Researcher: The target is a HicA-family addiction module toxin from Cyanophyceae: MSRTITFAELEKLLLKLGFTALPTTGNHQVFKHQGSGALVVLPDYLKQAWVDTTHLVAVRRILLEYELLKEESFDLFFAKIPS

The starting nanobody is: EVQLVESGGGLVQPGGSLRLSCAASGRTFDIDIMAWYRQAPGKGRELVAGIGFLDYKRYADSVKGRFTISRDNAKNTLYLQMNSLRPEDTAVYYCVALRIDGSGGYVTADSVYIYWGQGTLVTVSS

Here is the predicted structure of the unmutated complex.
């Protein structure tokens, strides 16, 4: 059974790619890439929680559109995601 | 730079076991992700198993329960324990490392480096 990525792993990837977490008061987490202006908004996941496929598709799209990760690198980070 | 050298391949009967090793040298403290890929004759490379940033381990469905990936950070060595081997596991196995260069503060896709080893052959046949 294929699993996605935990929020802890996704968060670490985003931080390594240059995103910073922004302070929020809501039920969501916001990461911004200062160099490109890319913005990733996610629910308030627990660290150990599996990230929902819908959110991973959105993150993948953002990373590709802002040229922050190449297509060939996704296998190393993500489970199979519909394009 | 990062250099990767695989070892431990060989000829083994079905049901047998092998342990692959991958020695990493160079800028090893900068490695973010490590993985094993394999390529069977006439096929493309496929992910076998990977270790993520926080030691999260992933396996291809075809090897789950039979293969175990592990890493010894003190020795800069990645391992793949392969049990209950089948003829369809026959392939050249490659060690892969990924490094994200965050120096300078501006990270793009061009700041992500992937390194490949030369490969080690595993043959499973009776």
């Amino acid at each position: 059974m294929s699993r996605t990525i935990t929020f802890a792993e996704l968060e670490k990837l985003l931080l390594k790619l240059g995103f910073t977490a922004l302070p929020t008061t809501g039920n969501h987490q916001v990461f911004k890439h200062q160099g490109s202006g890319a913005l990733v908004v996610l629910p308030d996941y627990l660290k150990q929680a599996w990230v929902d496929t819908t959110h991973l598709v959105a993150v993948r799209r953002i990373l590709l559109e802002y040229e922050l990760l190449k297509e060939e690198s996704f296998d190393l980070f993500f489970a199979k995601i519909p394009s | 730079e990062v250099q990767l050298v695989e070892s431990g391949g060989g000829l083994v009967q079905p049901g047998g076991s092998l342990r692959l090793s991958c020695a990493a040298s160079g800028r090893t403290f900068d490695i973010d992700i490590m993985a094993w890929y394999r390529q069977a004759p006439g096929k493309g490379r496929e992910l076998v198993a990977g270790i993520g940033f926080l030691d999260y381990k992933r396996y291809a469905d075809s090897v789950k329960g039979r293969f175990t990936i592990s890493r010894d950070n003190a020795k800069n060595t990645l391992y793949l324990q392969m049990n209950s081997l089948r003829p369809e596991d026959t392939a050249v196995y490659y060690c892969v490392a990924l490094r994200i260069d965050g120096s300078g503060g501006y990270v793009t896709a061009d700041s992500v480096y992937i390194y490949w080893g030369q490969g080690t052959l595993v043959t499973v046949s009776s």

How does it sit on the toxin?

Modeller: All structures and binding effects here are computed; none of these binders has been made or measured. Numbering is sequential along each chain, with no antibody scheme.

In CDR1, D32 forms a salt bridge with target K16. In CDR2, F53 lies against target K12, L13, K16 and F77, all helical residues. From CDR3, L98 meets target S73, L76 and F77, I100 covers target K16 and L17, and A109 pairs its backbone with that of target E67 in a loop.

Researcher: What do L54->H in CDR2 and L98->Y and V107->I in CDR3 do together?

Modeller: They are predicted to weaken binding. In the parent, L54 touches target A8 and E9, L98 sits by target F77, and V107 meets target L17 and H33. The variant has no reliable pose, so contacts cannot single out a cause.

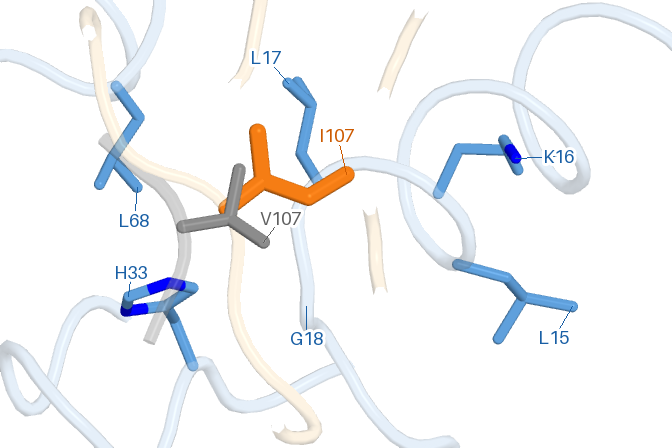
V107->I overlaid on the parent's pose, with the old side chain gray, the new one orange and target residues, including L17 and H33, blue. Only one of the repeated predictions is pictured each time, with dashes for its possible hydrogen bonds; the description keeps to bonds found in a majority of the models.

Researcher: And Y56->A in CDR2, with G102->T and I114->L in CDR3?

Modeller: This combination is expected to help, and it becomes the parent. A56 keeps the tyrosine's contact with target E9 but leaves target W50. T102 reaches target K16, where glycine had no steady partner, and residue 114 shifts from target L76 to E72. No single mutation can take the credit.

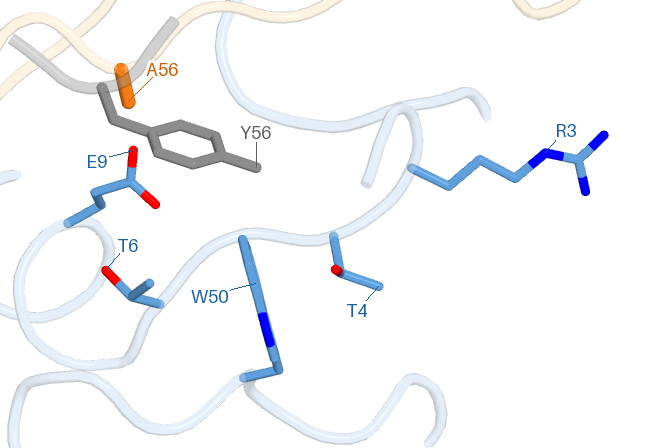
Y56->A beside target E9 and W50.

Researcher: What about A109->S in CDR3?

Modeller: Predicted binding is essentially unchanged, so alanine stays. Serine keeps the backbone pairing and the packing along target L68, L69 and K70, and adds a hydrogen bond to target E67's backbone. That bond may only repay the cost of taking the hydroxyl out of water.

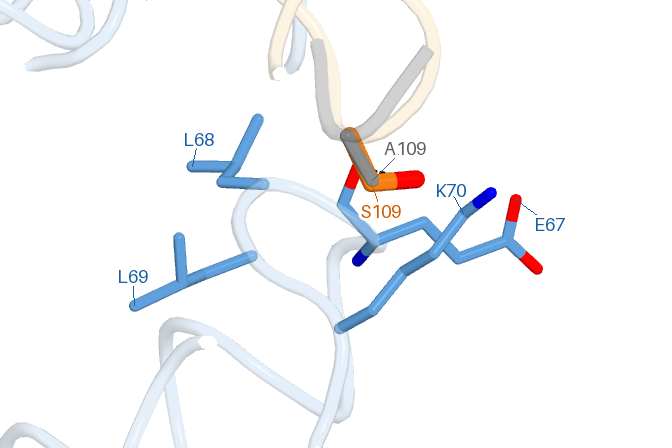
A109->S with target E67, L68, L69 and K70.

Researcher: How does I100->E, also in CDR3, fare?

Modeller: It is predicted to weaken binding sharply. Isoleucine rests on target K16 and L17, whereas the glutamate variant cannot be placed with confidence. A nearby lysine might seem to invite an acid, but its long hydrocarbon stem and the neighbouring leucine probably favor a nonpolar partner.

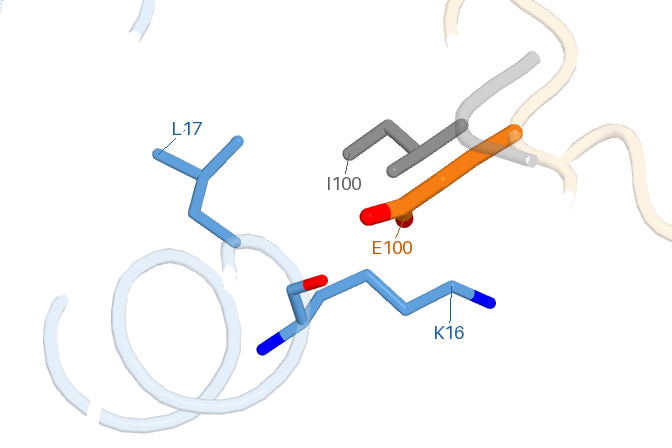
I100->E overlaid on the parent's pose, near target K16 and L17.

Researcher: And Y106->D in the same loop?

Modeller: That is predicted to strengthen binding, and it is carried forward. Tyrosine lies against target H33 and G35, while aspartate makes no lasting contact, so the contacts do not explain the gain.

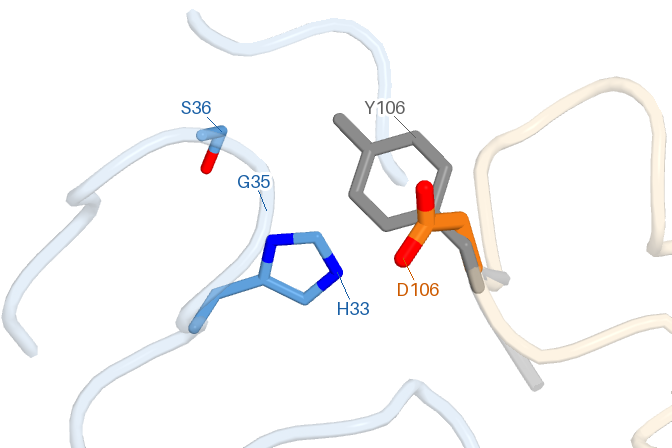
Y106->D near target H33, G35 and S36.

Researcher: What happens with F53->Q in CDR2?

Modeller: It is expected to hurt badly. Glutamine touches and hydrogen-bonds to target K12, but gives up the ring's contacts with target L13, K16 and F77. A polar bond apparently cannot replace that broad hydrophobic packing.

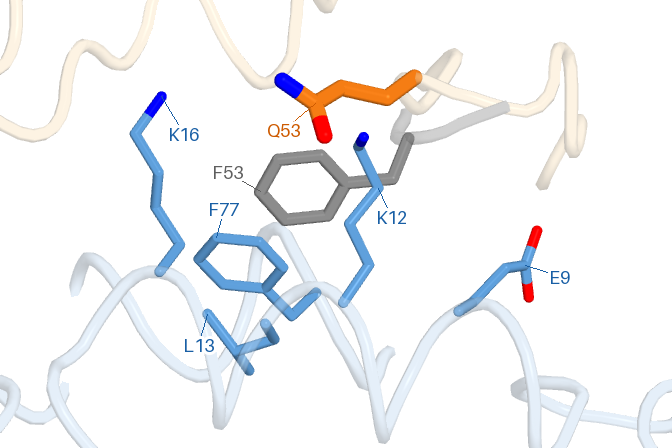
F53->Q among target K12, L13, K16 and F77.

Researcher: Suppose F53->H comes with I100->L and V107->T?

Modeller: Binding is predicted to weaken greatly, and no dependable pose emerges. The parent's three residues together cover the target helix from K12 to L17. Histidine and threonine add polarity and leucine branches differently, any of which might spoil the fit.

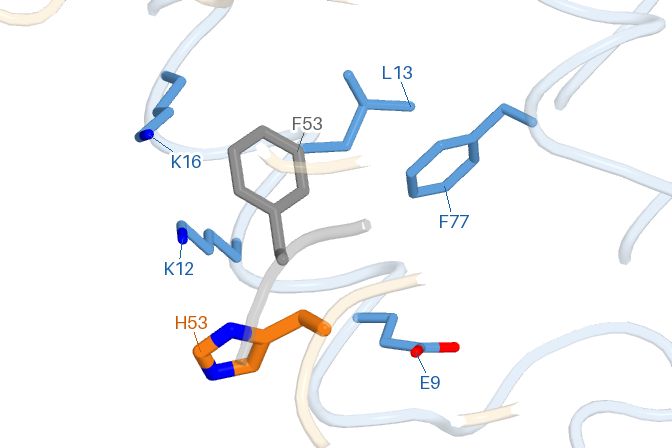
F53->H with target K12, L13, K16 and F77.

Researcher: What does T108->Y do in CDR3?

Modeller: It is expected to make little difference and is not kept. Threonine only grazes target E67 and L68. Tyrosine lies against target H33, G35, S36 and L68, and hydrogen-bonds to the backbones of G35 and S36. Why this larger footprint brings no gain is unclear.

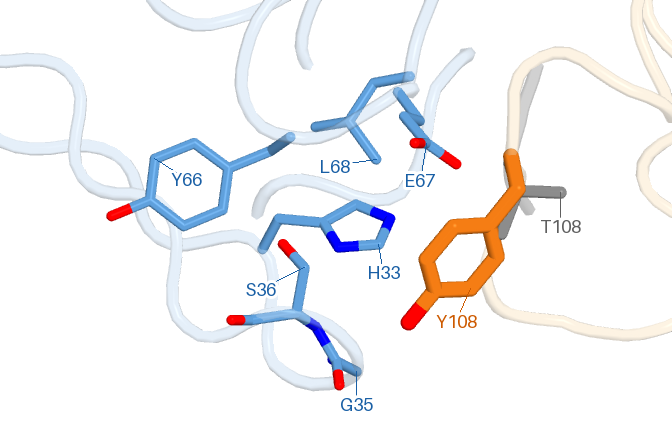
T108->Y beside target H33, G35, S36 and L68.

Researcher: How about K57->D in CDR2, with T108->L and L114->F?

Modeller: Together they are expected to hurt severely. In the parent, K57 has no steady target contact, T108 is marginal and L114 touches target E72. The charge reversal or the added bulk could be responsible, but there is no trustworthy pose to settle it.

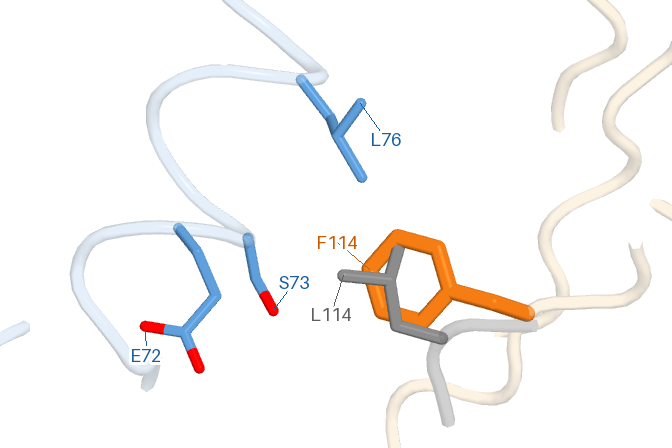
L114->F near target E72, S73 and L76.

Researcher: And I33->V, F53->P and S111->N, one in each CDR?

Modeller: These are predicted to weaken binding substantially. V33 retains isoleucine's contacts with target L76 and F77, and residue 111 has no steady partner either way. P53 touches target E9, K12 and F77 but loses L13 and K16. The missing ring is a plausible cause, though this variant does not isolate it.

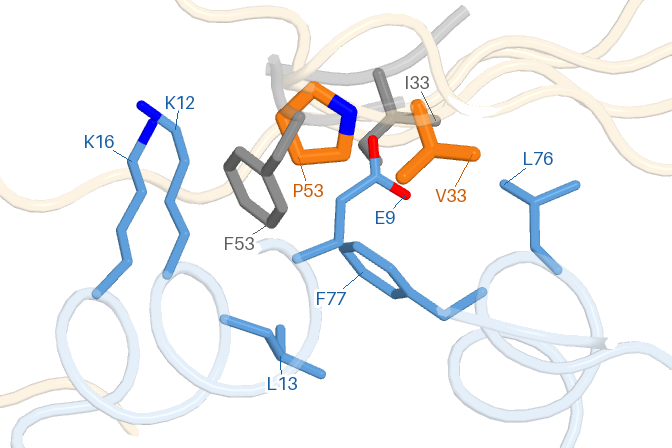
F53->P and I33->V with target K12, L13, K16, L76 and F77.

Researcher: What about D32->L alone, in CDR1?

Modeller: It is expected to hurt a great deal. Leucine cannot form aspartate's salt bridge with target K16, and the variant finds no convincing pose. This suggests that pairing with the lysine's charged tip matters here.

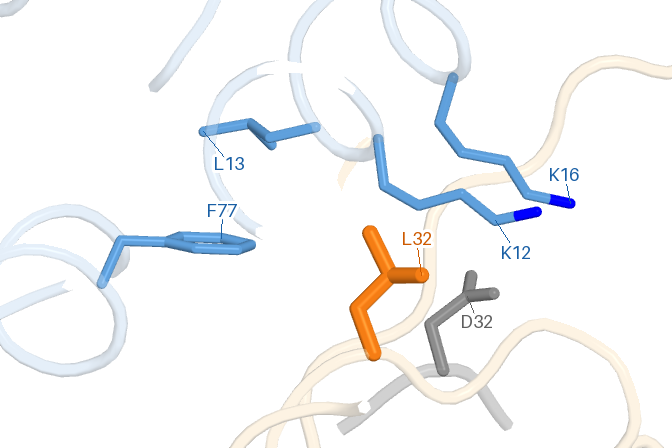
D32->L near target K12, L13 and K16.

Researcher: What if F53->Q is combined with L98->Y and V112->S in CDR3?

Modeller: Binding is predicted to weaken markedly, leaving the pose uncertain. Besides removing the F53 ring, the variant alters L98, which sits on target L76 and F77, and V112, which sits on target L69. F53->Q is already costly alone, so the others' share is unknown.

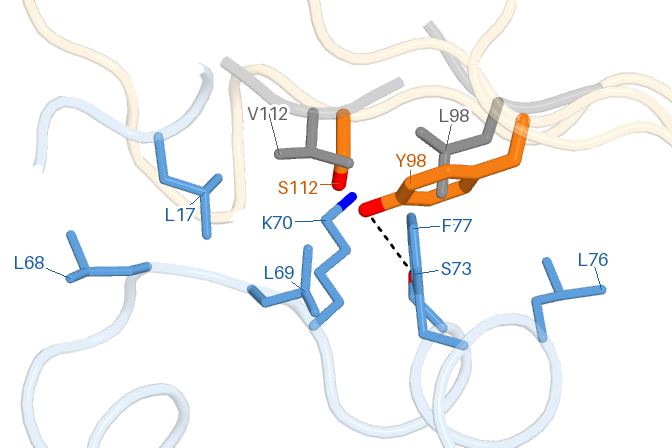
L98->Y and V112->S with target L69, L76 and F77.

Researcher: And D32->Y, R58->I and A109->Y, across the three CDRs?

Modeller: This set is expected to hurt heavily. It removes the acid facing target K16 and the arginine that hydrogen-bonds to the target backbone at T4, L76 and F77. It also puts a large ring where alanine fits against the target's loop. Without a reliable pose, each is only a possible cause.

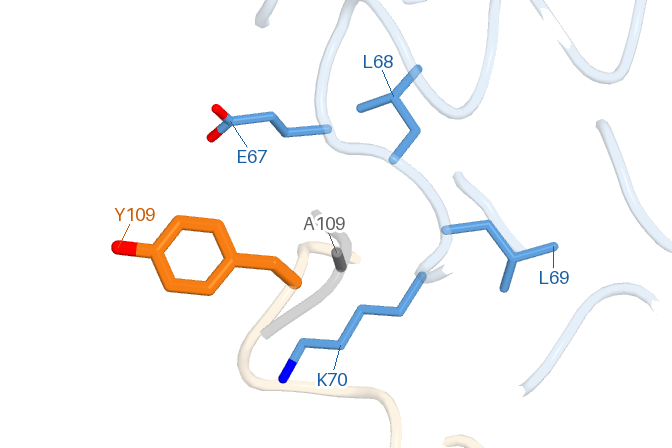
A109->Y overlaid on the parent's pose, beside target E67 to K70.

Researcher: How does I33->M in CDR1 compare?

Modeller: It is predicted to strengthen binding, and it joins the parent. Isoleucine touches target L76 and F77, while methionine meets F77 and F78, perhaps because its longer, flexible chain reaches further. Binder Y37 gains a hydrogen bond to target L76's backbone, and the backbones of binder F53 and L54 bond to target E9. In exchange, F53 leaves target F77 and L98 leaves target L76.

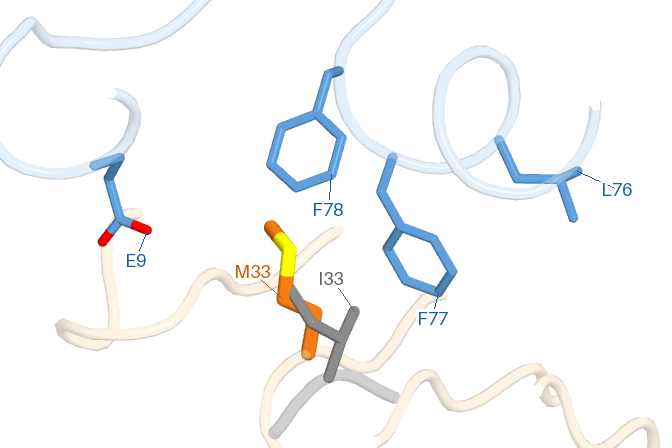
I33->M with target L76, F77 and F78.

Researcher: What about M33->V, with R99->I and L114->Y in CDR3?

Modeller: They are predicted to weaken binding considerably. V33 trades target F78 for L76, and the hydrogen bonds that came with methionine disappear. Residue 99 has no steady contact before or after. Y114 adds hydrogen bonds to target E72 and S73 but loses leucine's contact with target F77. These effects cannot be separated.

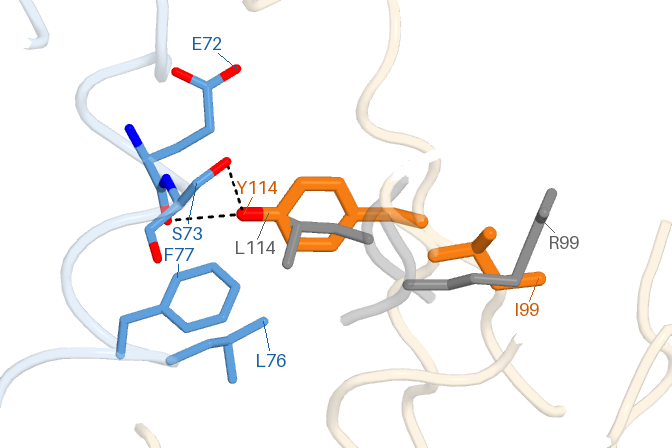
L114->Y and R99->I with target E72, S73, L76 and F77.

Researcher: And S103->G, G105->Y and D106->F, all in CDR3?

Modeller: The trio is expected to hurt greatly. None of these positions steadily touches the target in the parent, and afterwards only F106 does, at target G35. Elsewhere, binder M33 loses target F78, and binder Y37 and F53 lose hydrogen bonds, so a change in loop shape may be shifting the wider interface.

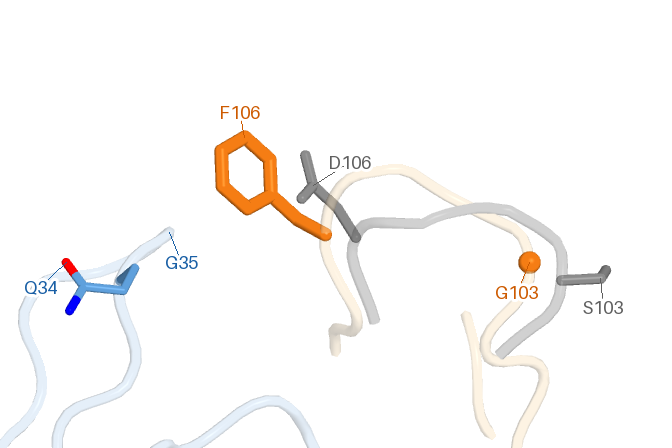
D106->F and S103->G with target Q34 and G35.

Researcher: What does I100->Q do?

Modeller: Binding is predicted to weaken steeply. Isoleucine's packing against target K16 and L17 gives way to an uncertain pose. Since neutral glutamine fares poorly just as glutamate does, lost hydrophobic contact is a likelier explanation than charge alone.

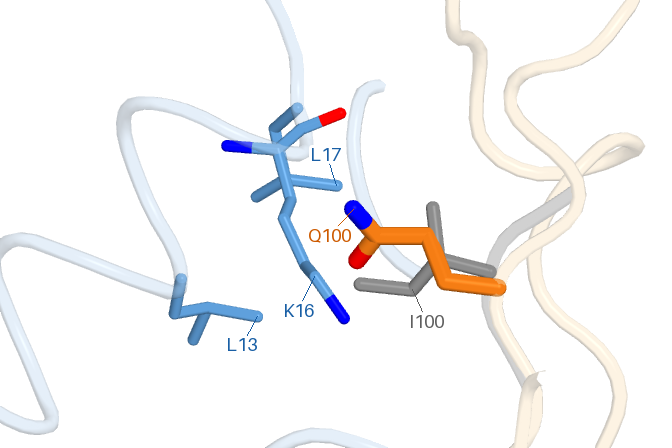
I100->Q near target L13, K16 and L17.

Researcher: And A56->H in CDR2?

Modeller: It is expected to hurt a lot. Alanine touches target E9 and bonds to it through its backbone. Histidine also bonds to E9 and reaches target W50, as the original tyrosine does, but binder L54 loses its hold on E9. A bulky residue here may disturb how the loop seats.

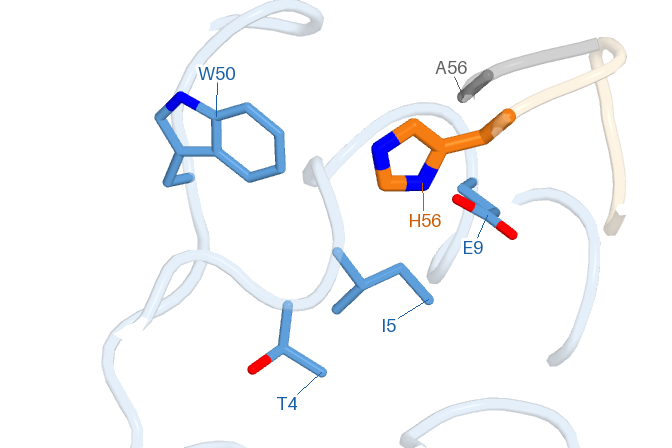
A56->H beside target E9 and W50.

Researcher: Which design is best overall?

Modeller: The one carrying I33->M, Y56->A, G102->T, Y106->D and I114->L, which together are predicted to strengthen binding greatly over the start: EVQLVESGGGLVQPGGSLRLSCAASGRTFDIDMMAWYRQAPGKGRELVAGIGFLDAKRYADSVKGRFTISRDNAKNTLYLQMNSLRPEDTAVYYCVALRIDTSGGDVTADSVYLYWGQGTLVTVSS

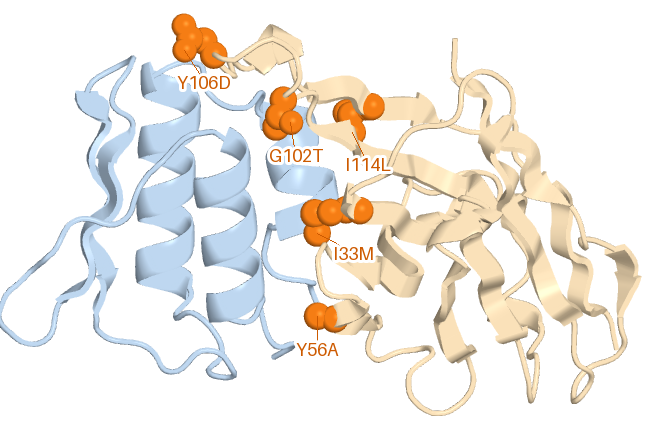
The whole final complex, with the target pale blue, the binder pale orange and side chains that differ from the start as orange spheres.

Researcher: So what does this target want from a binder?

Modeller: The predictions favor hydrophobic cover for two helical stretches of the target, K12 to L17 and E72 to F78. On the first, the binder does best with an aromatic F53, a nonpolar I100 and an acidic D32 paired with target K16, each supported by single mutations. On the second, flexible M33 is preferred to isoleucine, alongside L98 and L114, although the evidence for those leucines comes only from combined mutations.

Around that core, the models favor a small residue at binder position 56, where the CDR2 backbone bonds to target E9, and aspartate over tyrosine at 106. Alanine or serine at 109 preserves the backbone pairing with target E67.

Avoid polar replacements at binder positions 53 and 100, loss of the acid at 32 and bulk at 56. Extra contacts alone, like those of binder Y108 or S109, do not guarantee stronger predicted binding.